Mutating an antibody Fv against a DUF1687 domain-containing protein from Onygenales

The target sequence is: MFRFHKTLDIITLFHKPSLASSTKALNVLQKASTAIKERSTTSSSGAPLRGSDFELNVTEEPPTADQLSLIMDYMTSSPLASGGIGVGKPGDLVSGATDRPDAIKKLKENADSFIRPVVVDWNNGKAVVATSESAILKLLSEET

The starting Fv is: VH: QVQLQESGPGLVKPSETLSLTCTVSGFIVSKYDLHWVRQAPGKGLEWLGVIRPSGSTTYNTPFTSRLTISVDTSKNQFSLKLSSVTAADTAVYYCARTFALVLSHWGQGTLVTVSS VL: EIVLTQSPDFQSVTPKEKVTITCRASQSIEAKLHWYQQKPDQSPKLLIKHGFLPASGIPSRFSGSGSGTDFTLTINSLEAEDAATYYCQQNYGTPLTFGQGTKLEIK

This is the structural model for those sequences.
Amino acid sequence: MFRFHKTLDIITLFHKPSLASSTKALNVLQKASTAIKERSTTSSSGAPLRGSDFELNVTEEPPTADQLSLIMDYMTSSPLASGGIGVGKPGDLVSGATDRPDAIKKLKENADSFIRPVVVDWNNGKAVVATSESAILKLLSEET
Amino acid sequence: QVQLQESGPGLVKPSETLSLTCTVSGFIVSKYDLHWVRQAPGKGLEWLGVIRPSGSTTYNTPFTSRLTISVDTSKNQFSLKLSSVTAADTAVYYCARTFALVLSHWGQGTLVTVSS
Amino acid sequence: EIVLTQSPDFQSVTPKEKVTITCRASQSIEAKLHWYQQKPDQSPKLLIKHGFLPASGIPSRFSGSGSGTDFTLTINSLEAEDAATYYCQQNYGTPLTFGQGTKLEIK
């Protein structure tokens, strides 16, 4: 009982149920979570998908300003840092945004400006605009 | 399994050069930011510097004239040299690597004593 | 240089109590503050990153909060194994800096 209170890696889907692409992303993440728990860790390419469980957090809320800043850090990681997946511009995350301060400003002014679906692996420093199953599966792959 | 391990002489004479090596496994040294941190006995943690995949280095201000951090890609190692040491340089020395923008992987540390 | 000031320097605590440790930065560092636990004769262990995010495998009794200049590490039901020194650390700018540490002992 008490050992179940240890934290898992947290993967967040910023979801919009009215978008087919977002519902597809949710289905991919749910299937991957089930497969990993059943120790069926083989990707479509035969490589191990992920060695340990993760907690899937599905939210319809936009990220906070600090979360958005971190998502942008992950997407624009130095080419010399640990590997981020999914290179994106601030305008790919927040409609009409031209730079990081503008993205934060526009999100604060209008929460609907945040573009979904977005998948974030907070613990491994990965974030993608989740337009395809392959992008999500690459994000889920273990990094060594 | 990412691992880092410090090695080098445990005793160094004043005015000489302290030289340490960090041997790593589970990653390639030339692909990550690599750091050195030290801790004097009974004291807090002090960041010394970083070397980046580009070969660029940044050193903490008190050490800019005495510190060199370098990488040996053929041995998958990186190293620290601190010249003109005094008793104030007695510390446990840690090598460390970032993951997800944070210093998450640390070596076990090695004590270096500066004494006559 | 960004100075991090922790409070308290030392605290003797009873098991199962809630413990709060603070870290104040000399300037805004956004959420670029991280917490480490160091047990005697061990290397530092990452607990909390980005002010709020527990590292993988960290017991859920550890949590972090704050942004800007004021940050808090909370241990919600102290266990005997939590006796250690705790450090905050910022990577908003170089040089990277650590707080002076907070030592927790079990009463």

The site on this DUF1687 protein combines an N-terminal stretch from His5 to Ile10, a helical face carrying Asp66, Leu70, Asp73 and Tyr74, and a patch formed by Trp122, Asn123 and Asn124. VL makes most of the starting contacts, through CDR-L2 and the adjoining framework, with help from CDR-L1 and from CDR-H3 of VH.

All structures and binding effects here are computed, and none has been measured. Numbering is sequential along each chain, with no antibody scheme applied. Each mutant is compared with the baseline, meaning the best design so far.

VL L53A ranks worse than the starting design. VL Leu53, in CDR-L2, rests against target Trp122 and Asn123, and alanine is probably too short to cover that surface. The mutant cannot be placed reliably on the target, so its own contacts are unknown.

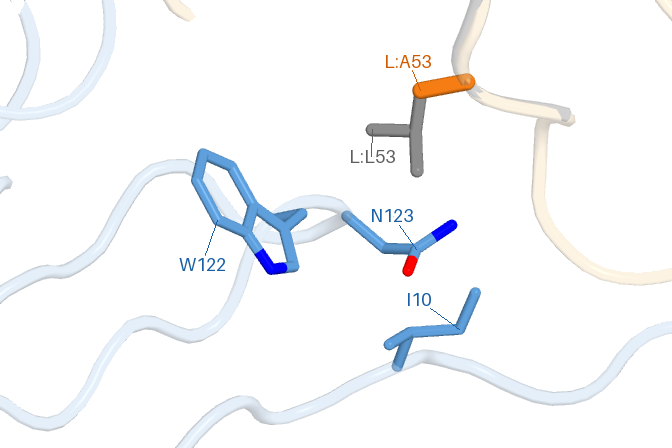
VL L53A laid onto the earlier pose, with the old side chain in gray, the new one in orange and target Ile10, Trp122 and Asn123 in blue. Dashes in these pictures mark polar contacts in a single prediction; the discussion ignores those that don't recur across predictions.

For VH P53I, the predicted effect is negative. This CDR-H2 proline has no consistent contact with the target, and the mutant gives no trustworthy pose, so contacts do not explain the drop.

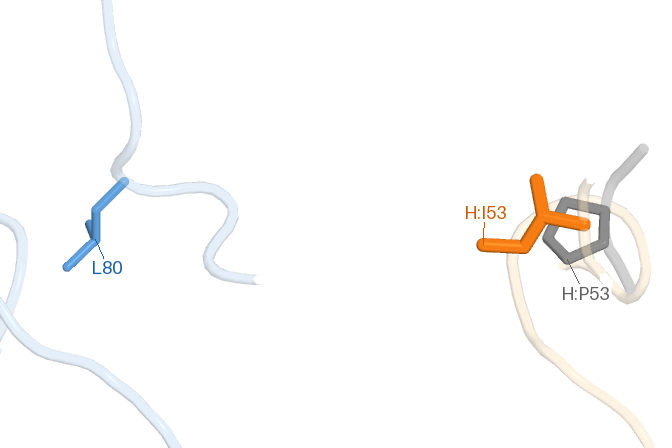
VH P53I, shown with target Leu80.

With VL L53N, the modelled interaction gets weaker. Asparagine is close to leucine in size but polar, and again the pose is uncertain. Together with the alanine result, this suggests that packing against target Trp122 and Asn123 takes both bulk and hydrophobic character.

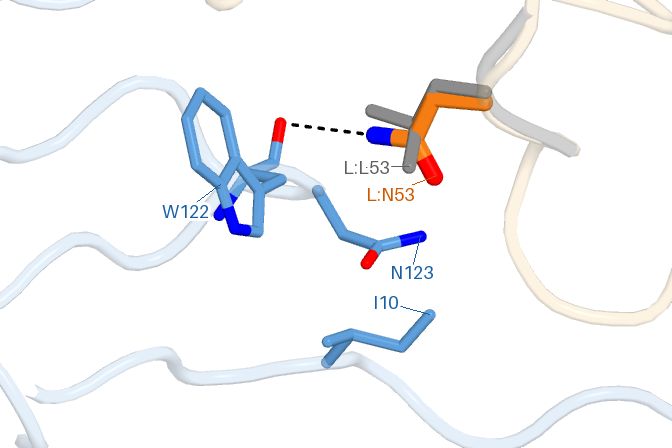
VL L53N beside target Ile10, Trp122 and Asn123.

VH P53L ranks worse, leaving the starting design as the baseline. As with isoleucine, there is no steady contact to lose and no dependable new pose. A larger hydrophobic side chain may suit this loop poorly, though that is only an inference.

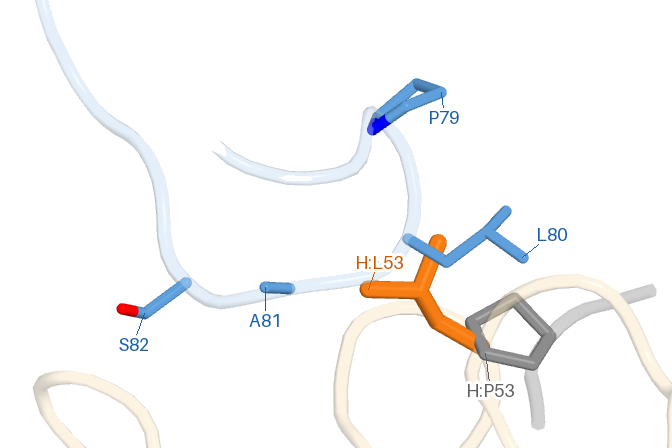
VH P53L laid onto the earlier pose, with target Pro79, Leu80, Ala81 and Ser82.

VL S56R ranks far better and becomes the baseline. The CDR-L2 serine hydrogen-bonds to target Asp9, whereas arginine lies against that aspartate and forms a salt bridge with it. The added reach and complementary charge seem to outweigh any repulsion from target Arg50 nearby.

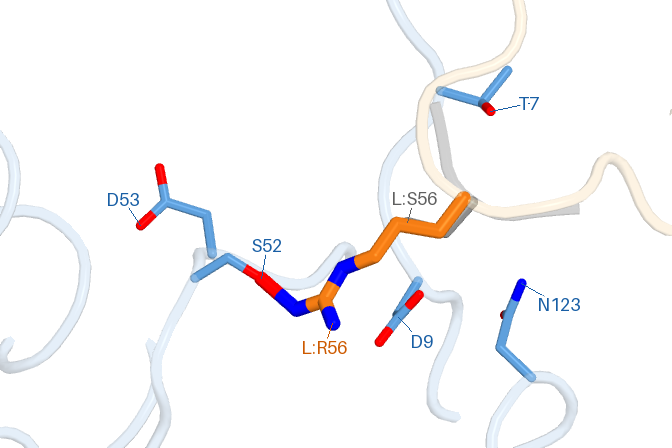
VL S56R among target Thr7, Asp9, Ser52, Asp53 and Asn123.

VL L96D leaves the ranking about the same and is not kept. Neither leucine nor aspartate at this CDR-L3 position engages the target consistently, which probably explains why such a sharp change in chemistry matters so little.

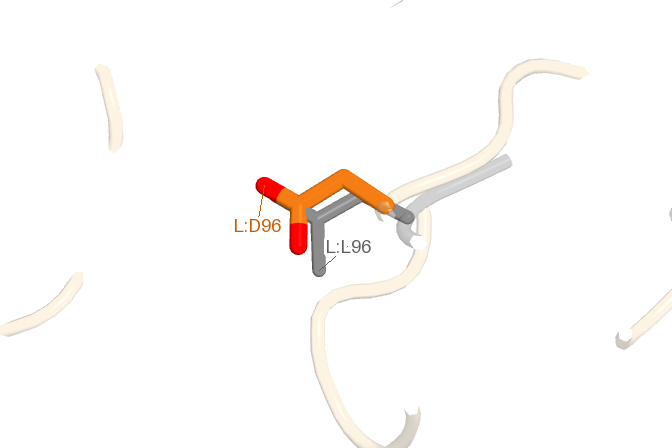
VL L96D, with no target residue close enough to draw.

The predicted effect of VL R56A is strongly negative. Alanine can reproduce neither arginine's salt bridge to target Asp9 nor its long packing surface, and the model no longer settles on a convincing pose. Arginine stays.

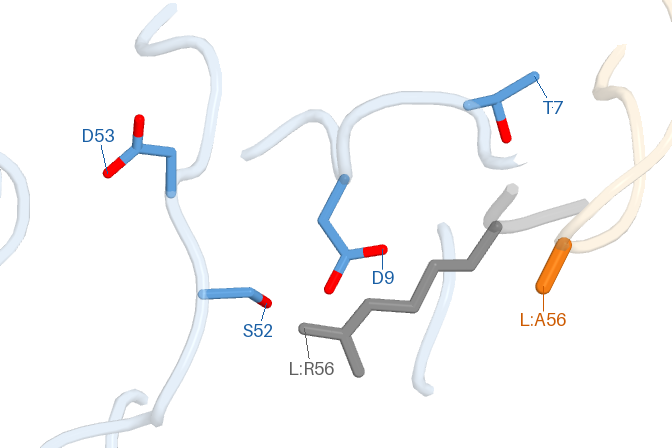
VL R56A with target Thr7, Asp9, Ser52 and Asp53.

VL A55E makes the modelled interaction stronger and is carried forward. Both residues hydrogen-bond to target Thr7 through their backbone, so no new direct contact explains the gain. However, neighbouring VL Arg56 is no longer close to target Arg50, so the glutamate may help by influencing where that binder arginine sits.

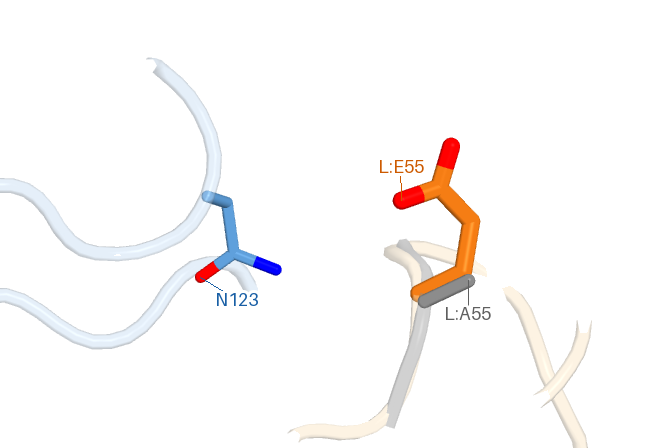
VL A55E, shown with target Asn123.

Combining VH F99T with VL H50L ranks far worse. In CDR-H3, threonine still touches target Asn124, as phenylalanine does. In CDR-L2, leucine keeps histidine's contact with target Leu70 but cannot make its hydrogen bond to target Tyr74. VH Leu101 also loses its contact with that tyrosine, and VL Glu30 comes near the like-charged target Asp66. A poorer fit along the helix is plausible, but the blame cannot be divided between the mutations.

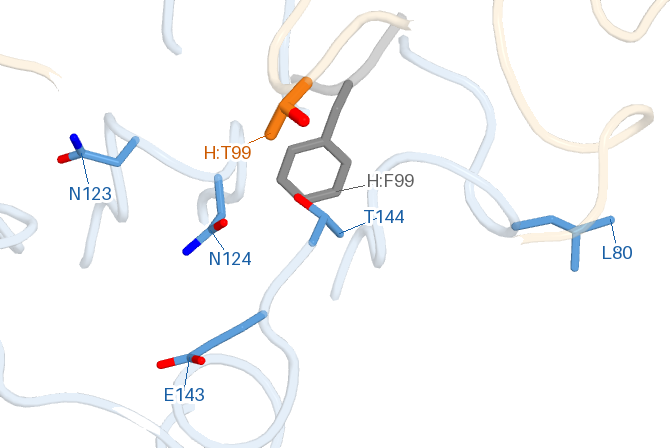
VH F99T with target Leu80, Asn123, Asn124, Glu143 and Thr144.

VL R56S weakens the modelled interaction. In the baseline, arginine packs and pairs with target Asp9 and also hydrogen-bonds to target Ser52. The restored serine holds no steady contact, and the pose shifts. VL Glu55 apparently cannot make up for losing the arginine.

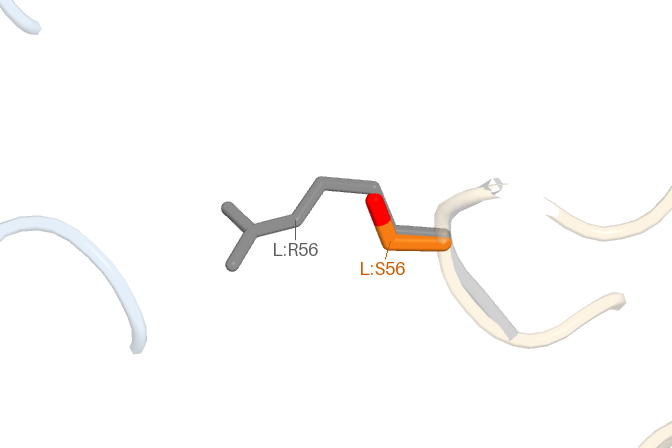
VL R56S with the old binder laid onto the new pose and no target residue near enough to draw.

VH P53K is roughly neutral in the prediction, so the baseline stands. Lysine only grazes target Ser77, where proline has no lasting contact. Since lysine is tolerated, losing proline is unlikely to be the whole reason isoleucine and leucine fare worse.

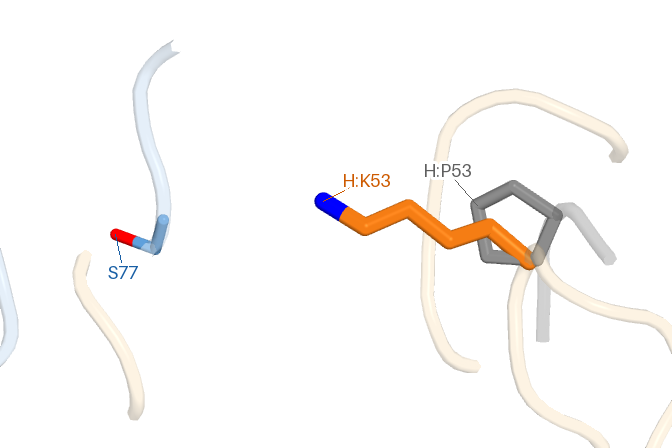
VH P53K near target Ser77.

Pairing VH P53K with VL F52W has a positive predicted effect, and both mutations enter the baseline. The lysine has no steady partner, but the CDR-L2 tryptophan packs against target Trp122, which phenylalanine does not consistently reach. VL Ile58 gains packing against target Thr7, while VL Lys49 loses its hydrogen bond to the backbone of target Asn123. Because VH P53K alone is neutral, the larger aromatic ring is the likely source of the gain.

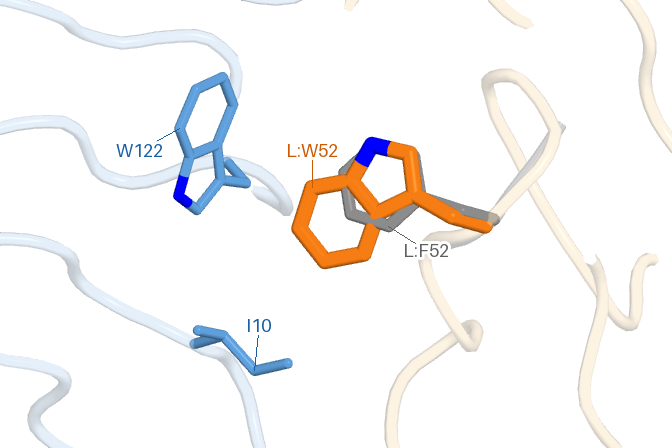
VL F52W beside target Ile10 and Trp122.

With VL W52Y and VL L53A together, the modelled interaction gets much weaker. Tyrosine merely brushes target Trp122, and alanine gives up leucine's contacts with target Ile10, Trp122 and Asn123. VL Ile58 also stops packing against target Thr7, and VL Lys32 nears the like-charged target Arg100. Hydrogen bonds gained from VL Glu30 to target Ser69 and from VL Lys49 to the backbone of target Asn123 do not compensate. VL L53A is unfavorable alone in the starting design, so it probably contributes, while tyrosine's share is unknown.

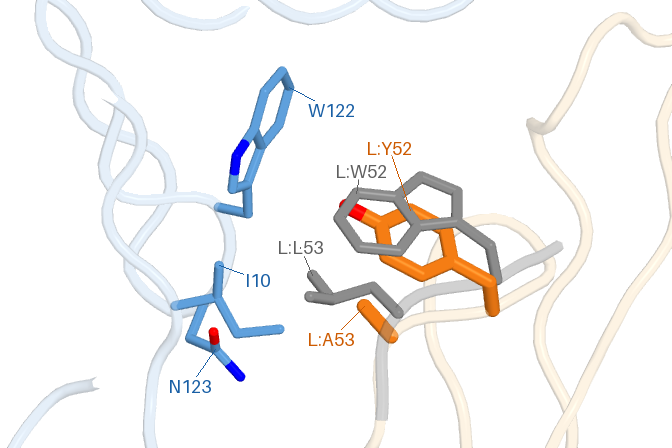
VL W52Y and L53A with target Ile10, Trp122 and Asn123.

VL A31K ranks worse. A CDR-L1 lysine next to target Asp66 might be expected to form a salt bridge, but it only packs there, as alanine does. Meanwhile VL Leu53 loses contact with target Ile10 and VL Ile58 loses its packing against target Thr7, although VL Lys49 regains its bond to the target Asn123 backbone. The longer side chain may disturb the fit elsewhere.

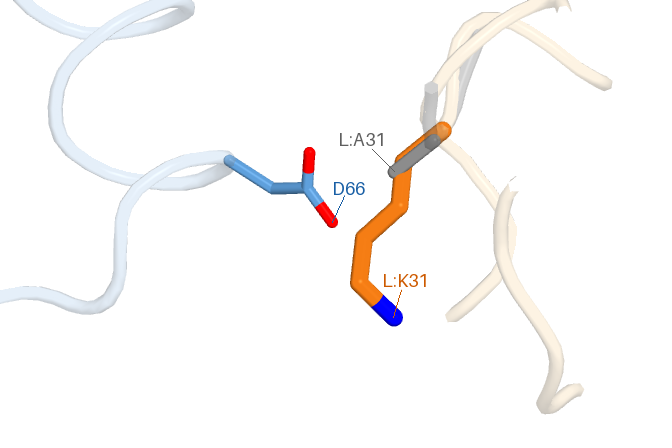
VL A31K next to target Asp66.

VH G26R leaves the modelled interaction essentially unchanged and is not retained. The CDR-H1 glycine makes only glancing contact with target Thr144, and arginine finds no regular partner.

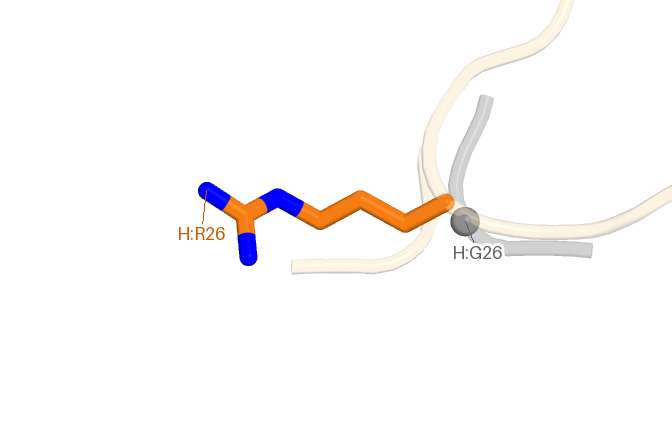
VH G26R, with no target residue within drawing range.

The best design overall carries VH P53K with VL F52W, A55E and S56R. It ranks far better than the start, and its interface is predicted with confidence. Its sequence is: VH: QVQLQESGPGLVKPSETLSLTCTVSGFIVSKYDLHWVRQAPGKGLEWLGVIRKSGSTTYNTPFTSRLTISVDTSKNQFSLKLSSVTAADTAVYYCARTFALVLSHWGQGTLVTVSS VL: EIVLTQSPDFQSVTPKEKVTITCRASQSIEAKLHWYQQKPDQSPKLLIKHGWLPERGIPSRFSGSGSGTDFTLTINSLEAEDAATYYCQQNYGTPLTFGQGTKLEIK

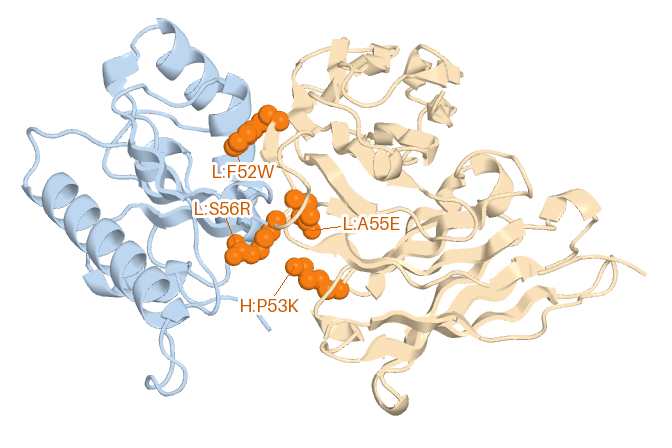
The whole final complex, with the target in pale blue, the binder in pale orange and side chains that differ from the start as orange spheres.

Against this target, the predictions favor an interface centred on CDR-L2. The clearest preference is for arginine at VL 56, long and positive enough to pair with target Asp9 while reaching target Ser52 and the Asp53 backbone. Glutamate beside it at VL 55 is preferred to alanine. Around target Trp122 and Ile10, the models favor a large aromatic at VL 52 and a bulky hydrophobic residue at VL 53.

The best-ranked design also keeps backbone hydrogen bonds from VL Gly57 and Ile58 to target Thr7, and from VL Ser60 to target His5. VL Lys32 supplies a positive charge for target Asp73, VL His50 and VH Leu101 give target Tyr74 a hydrogen bond and nonpolar packing, and VH Phe99 covers target Asn124, though none of these is tested by a single mutation.

The predictions argue against small residues at VL 56, small or polar ones at VL 53, isoleucine or leucine at VH 53, lysine at VL 31, and combining VH F99T with VL H50L. Charges added on their own at positions without a steady target contact bring no predicted gain.